# Fitting a minibinder to a GIY-YIG nuclease

The surface covered here spans one face of a helix, the neighbouring strands and the N-terminus of a bacterial GIY-YIG nuclease superfamily protein. A 94-residue minibinder meets it with two helices. All structures and effects on binding are computed, not measured.

Target: MKFVVYLLISENNKRTYIGSSDDIVRRIREHRRREVKSTKGFGNFKYHILEHTNNLTEAREREKYWKTTTGRRKLRKFFNKIVK

Starting binder: SEEEREEEIEIKKFLIRSLLKWIIEEDKKGSTEKFEKRALENLKYREKKALKAIKKHPELKEFYIKKFEKAAKKVKNPKIKKLLEEIIKELKSQ

Computed backbone of the complex, before any changes:
Amino acid sequence: MKFVVYLLISENNKRTYIGSSDDIVRRIREHRRREVKSTKGFGNFKYHILEHTNNLTEAREREKYWKTTTGRRKLRKFFNKIVK
Amino acid sequence: SEEEREEEIEIKKFLIRSLLKWIIEEDKKGSTEKFEKRALENLKYREKKALKAIKKHPELKEFYIKKFEKAAKKVKNPKIKKLLEEIIKELKSQ
């Protein structure tokens, strides 16, 4: 089963969420319907795909990476490039 | 709802764009065996999803063909390029 590691950016550009899914269409729909507690307050969020992975284990490893100090630094550079 | 249908289509478009962008960018850095394997596996998986998506949303056919054609022109790795050309041929036969 192929997974994606994805980024959500809240409408006001102040909050981010990193997750992974093997059915990103369904998962984004769940976020839109406010069925995910951590993103209920995001409003009309934007989404981006960070990585395509081969399996759940790899997806969890990459999700963890993006939450490290190094990963957060790369994420901030990416965020500044797209948000300004 | 119609909004949900439109977002489903846009997400499917984005999935293909992001995969192909990743493949093109990594291919430029030089193809490792690990990258090649991952790229080939993801392409085959996403081709299967694209074929199903066209049946549900026929307007996606031209989008997929155009994006795969653009990627095939840019990718240097011969195995990945060959698979992209095979995918284009399969999509056009639909």

Each variant puts substitutions into the baseline, the best binder so far.

## The hydrophobic patch and adjoining strands

Problem: How do I11V and R46V fare together?

Solution: The pair is predicted to be harmful. Binder Ile11 packs against the target's Val25, Ile28 and Tyr47, while binder Arg46 only grazes target Val4 and His52. The variant has no reliable pose. Valine may be too short at either site.

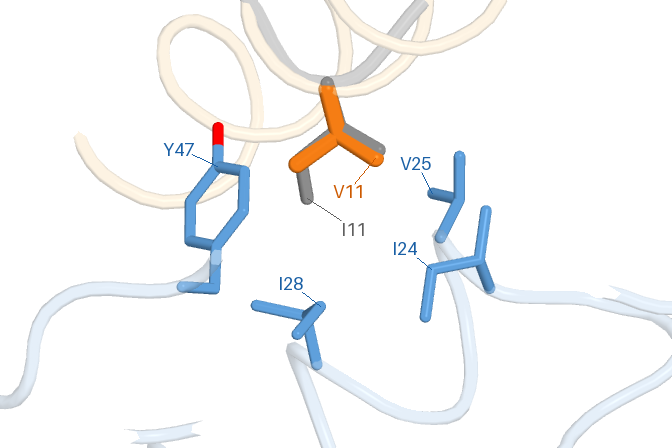
I11V near target Val25, Ile28 and Tyr47, with the old side chain gray, the new one orange and target residues blue. The close-ups each come from a single predicted structure, whose polar contacts are dashed; the text counts only contacts that most of the models share.

Problem: What about I11M with N42M?

Solution: This variant is inferior by the score, and its placement is uncertain. Flexible methionine may fit the patch less well than branched Ile11, but binder Asn42, which hydrogen-bonds to target Asn54, is replaced too.

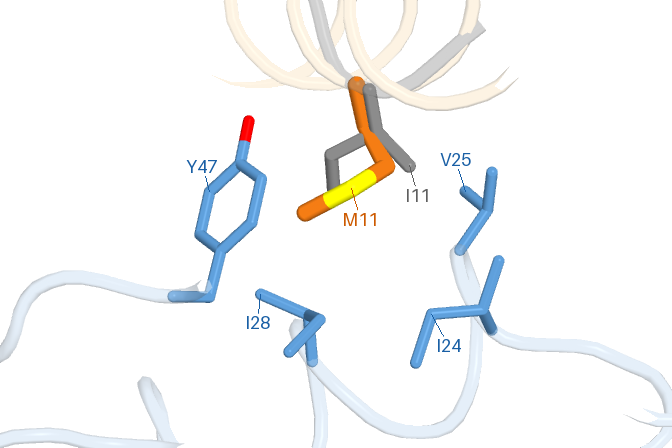
I11M laid onto the baseline's pose, beside target Val25, Ile28 and Tyr47.

Problem: What does R46Q do alone?

Solution: It is expected to reduce affinity. Arginine's contact with target Val4 and His52 is already marginal, and shorter glutamine may fill that space even less, though no dependable pose confirms this.

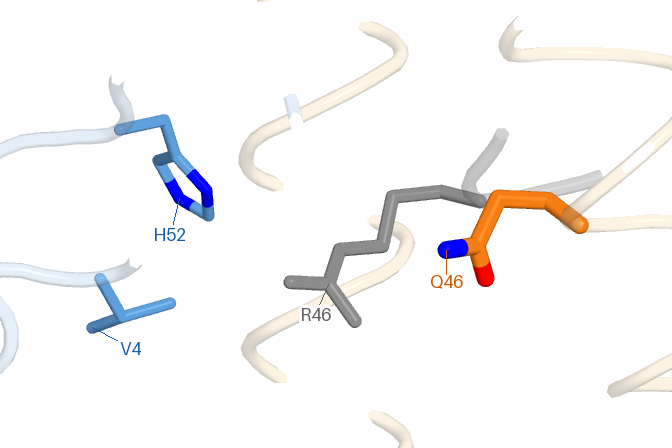
R46Q beside target Val4 and His52.

Problem: How does S18G affect the complex?

Solution: The variant is predicted to bind more weakly and cannot be placed with confidence. Glycine lacks the hydroxyl with which binder Ser18 hydrogen-bonds to target His52, and it also tends to loosen helices.

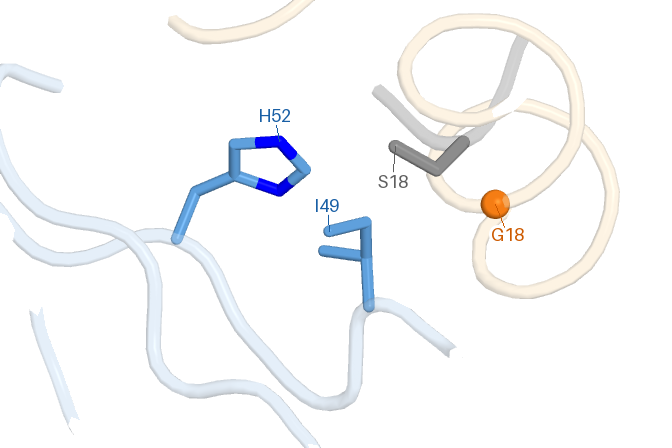
S18G beside target Ile49 and His52.

Problem: What follows from E4L plus L15A?

Solution: The combination is predicted to be damaging. Binder Glu4 forms a salt bridge with target Arg33, and binder Leu15 rests on target Ile24 and Ile49. With the pose unresolved, either the lost charge or the lost bulk could be responsible.

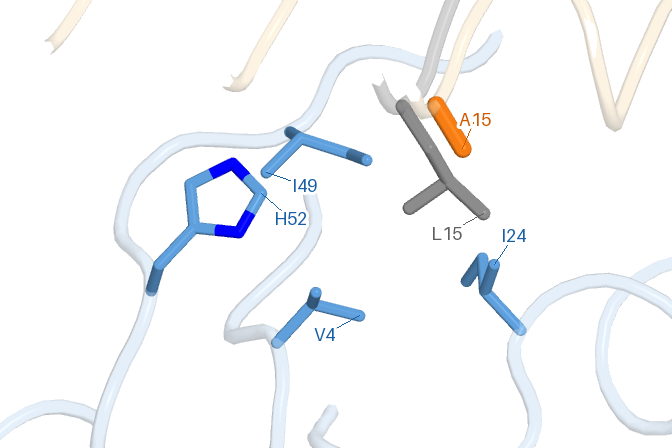
L15A among target Val4, Ile24, Ile49 and His52.

## Around the target's His52 and N-terminus

Problem: What happens with R46W?

Solution: It is expected to enhance affinity greatly, and becomes the baseline. Where arginine hardly reaches, tryptophan packs on target Val4 and His52 and hydrogen-bonds to the histidine. The backbone of binder Leu15 also gains a hydrogen bond to target His52. A broad, rigid ring with an NH donor seems to supply what valine and glutamine cannot.

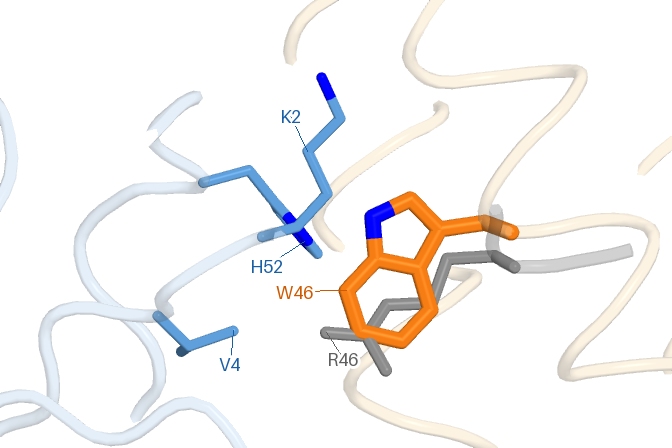
R46W beside target Lys2, Val4 and His52.

Problem: How does S18V compare with this baseline?

Solution: It is predicted to be very harmful, and no convincing pose emerges. Binder Ser18 now touches target Ile49 as well as bonding to His52. Valine, like glycine, has no hydroxyl, which suggests that the hydrogen bond matters.

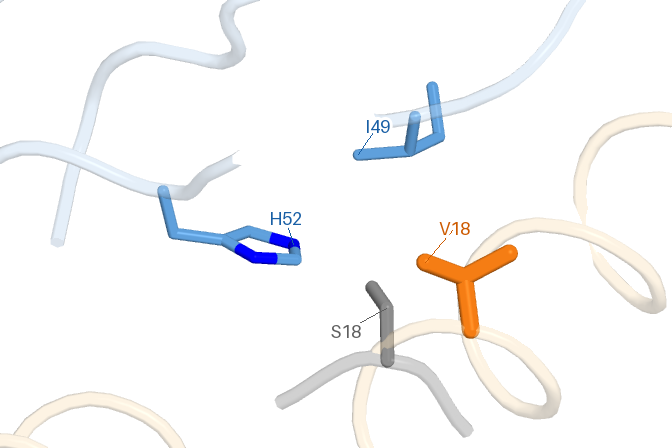
S18V beside target Ile49 and His52.

Problem: What is the effect of L19Y with Y45L?

Solution: The variant is far inferior by the score. Binder Tyr19 keeps leucine's packing on target His52 and reaches Met1, as does binder Asn42, but Leu45 loses tyrosine's contact with target Lys2. Hydrogen bonds to target His52 disappear from binder Trp46 and the backbone at 15 and 19, and Ser18 leaves target Ile49. Disturbing this network probably outweighs the added packing.

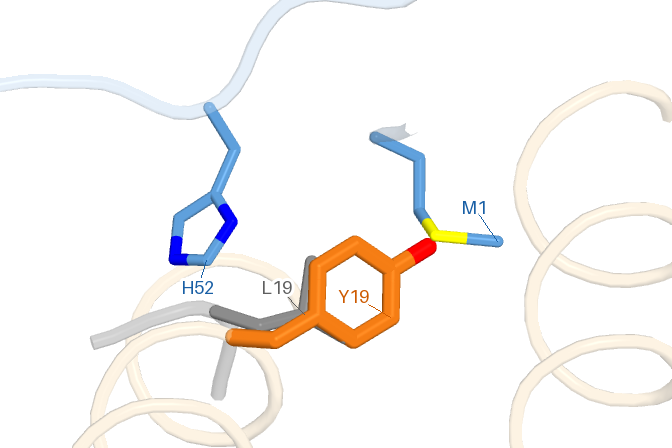
L19Y beside target Met1 and His52.

Problem: What do K12R and N42L do together?

Solution: They are predicted to be helpful, and both enter the baseline. Binder Arg12 packs on target Val25 just as lysine does. Leu42 trades asparagine's hydrogen bond to target Asn54 for packing on Lys2 and His52, while binder Tyr45 gains contact with target Met1 and a hydrogen bond to the Lys2 backbone. The contacts point toward position 42, but neither substitution is tested alone.

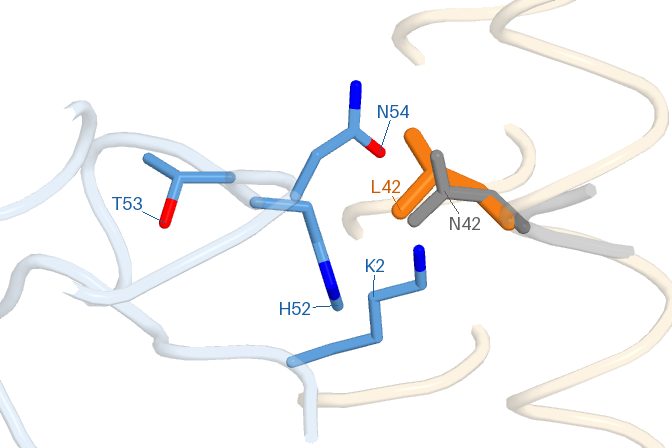
N42L among target Lys2, His52, Thr53 and Asn54.

## The strand face and its neighbours

Problem: How does E8D combine with W46Y?

Solution: The pair is expected to reduce affinity sharply, leaving the pose in doubt. Binder Glu8 lies on target Val25 and pairs with Arg29, which shorter aspartate may struggle to reach. Tyrosine, though aromatic, may not reproduce tryptophan's packing and hydrogen bond at target His52.

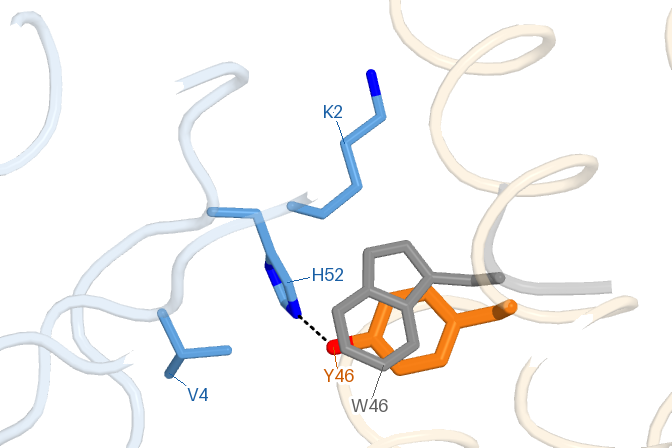
W46Y beside target Lys2, Val4 and His52.

Problem: What about L15D with W46R?

Solution: Much weaker binding is predicted, with no trustworthy pose. Aspartate would put a charge against the target's nonpolar Ile24 and Ile49, where binder Leu15 sits. Arginine also undoes the earlier tryptophan gain, so the aspartate's share of the loss is unknown.

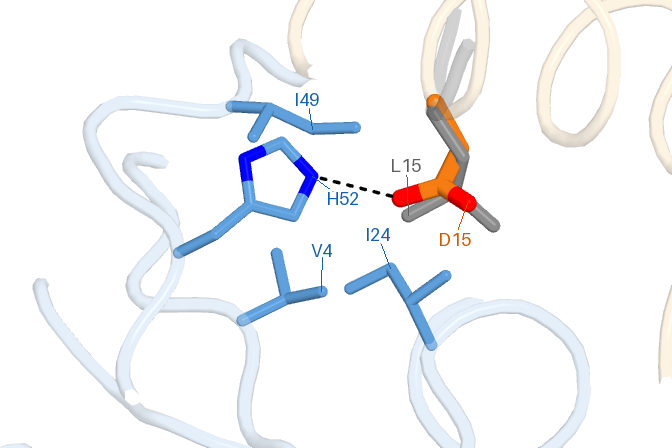
L15D among target Val4, Ile24, Ile49 and His52.

Problem: What comes of L15I and Y45W?

Solution: They are predicted to be tolerated, with no real gain, so the baseline stays. Binder Ile15 preserves leucine's contacts with target Ile24, Ile49 and His52. Trp45 still covers target Met1 and Lys2, although tyrosine's hydrogen bond goes, as does binder Trp46's packing on target His52. Similar size and chemistry appear sufficient here.

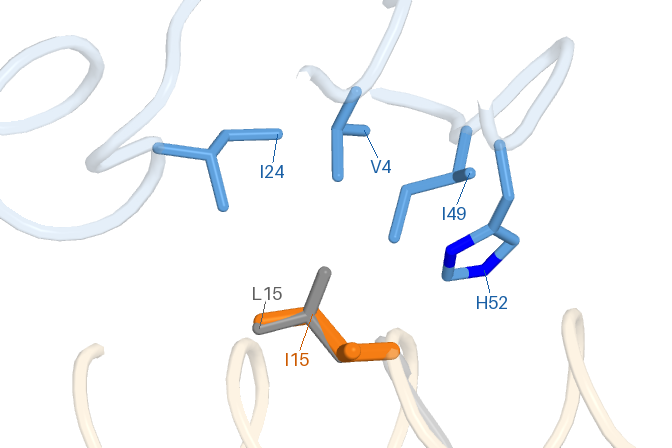
L15I among target Val4, Ile24, Ile49 and His52.

## The charged rim

Problem: How do R38K and N77D fare?

Solution: The variant is superior by the score and becomes the baseline. Binder Lys38 keeps arginine's salt bridge to target Glu58 and its hydrogen bond to the His52 backbone. Position 77, in a binder loop, makes no steady target contact before or after, and binder Tyr45 loses its hydrogen bond to target Lys2. These contacts do not explain the gain.

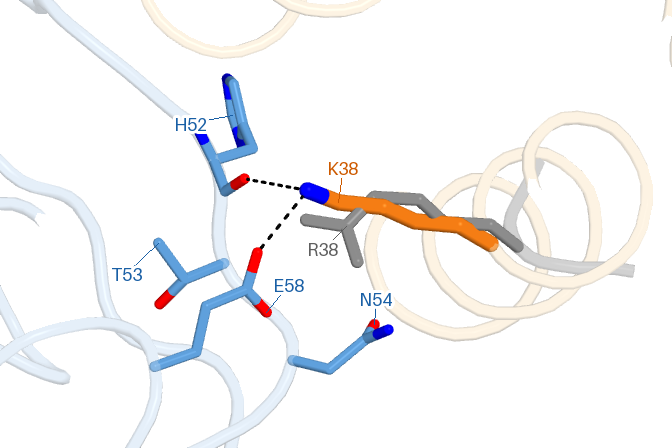
R38K near target His52, Thr53, Asn54 and Glu58.

Problem: What does E7Q change?

Solution: It is predicted to be highly damaging, and the docking becomes uncertain. Binder Glu7 forms a salt bridge with target Arg32 and packs on Tyr47. Glutamine has nearly the same shape, so the missing charge is the likely cause.

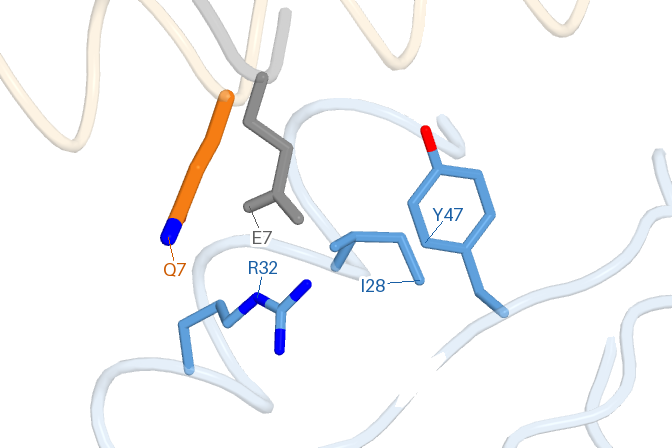
E7Q near target Ile28, Arg32 and Tyr47.

Problem: And E7A?

Solution: This variant is also predicted to bind far more weakly, again without a reliable pose. Alanine gives up both charge and reach, consistent with a need for an acid opposite target Arg32.

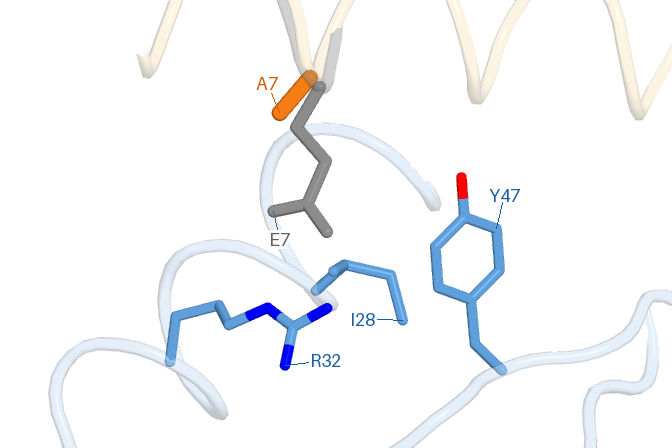
E7A laid onto the baseline's pose, near target Ile28, Arg32 and Tyr47.

Problem: What is the result of E41V?

Solution: It is predicted to be harmless but no better, and is not kept. Binder Glu41 pairs with target Lys2 in the starting design, yet in this baseline it only brushes Lys2 and Asn54. Valine does the same, so little seems to be at stake.

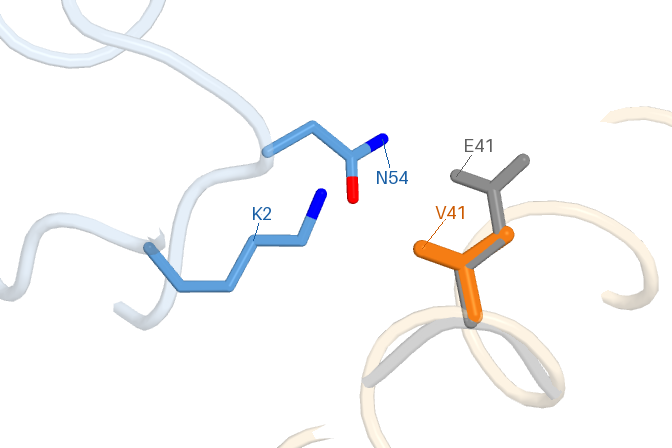
E41V near target Lys2 and Asn54.

## The whole interface

The best design carries K12R, R38K, N42L, R46W and N77D. It has a confidently modelled interface and is predicted to bind far more tightly than the start.

Final binder: SEEEREEEIEIRKFLIRSLLKWIIEEDKKGSTEKFEKKALELLKYWEKKALKAIKKHPELKEFYIKKFEKAAKKVKDPKIKKLLEEIIKELKSQ

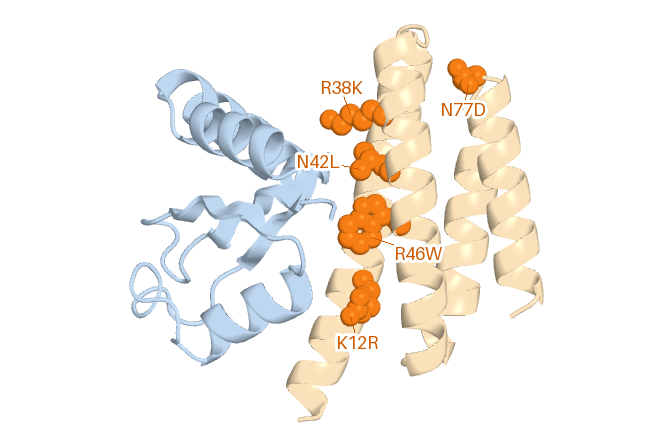
The final complex, with the target pale blue, the binder pale orange and side chains that differ from the start as orange spheres.

The predictions favor a binder that surrounds target His52, with tryptophan at 46, serine at 18 and leucine at 19. They also favor glutamate at 7, facing target Arg32. Evidence from paired substitutions, which is less decisive, supports isoleucine at 11 and leucine or isoleucine at 15 on the hydrophobic patch, and leucine at 42 and an aromatic at 45 by the target's N-terminus. The best model also keeps binder Glu4 and Glu8 against target Arg29, and binder Lys38 against target Glu58.

The changes to avoid, by these predictions, are neutralizing position 7, removing the hydroxyl at 18 and replacing the tryptophan at 46. Shrinking or charging the side chains on the hydrophobic patch also looks risky.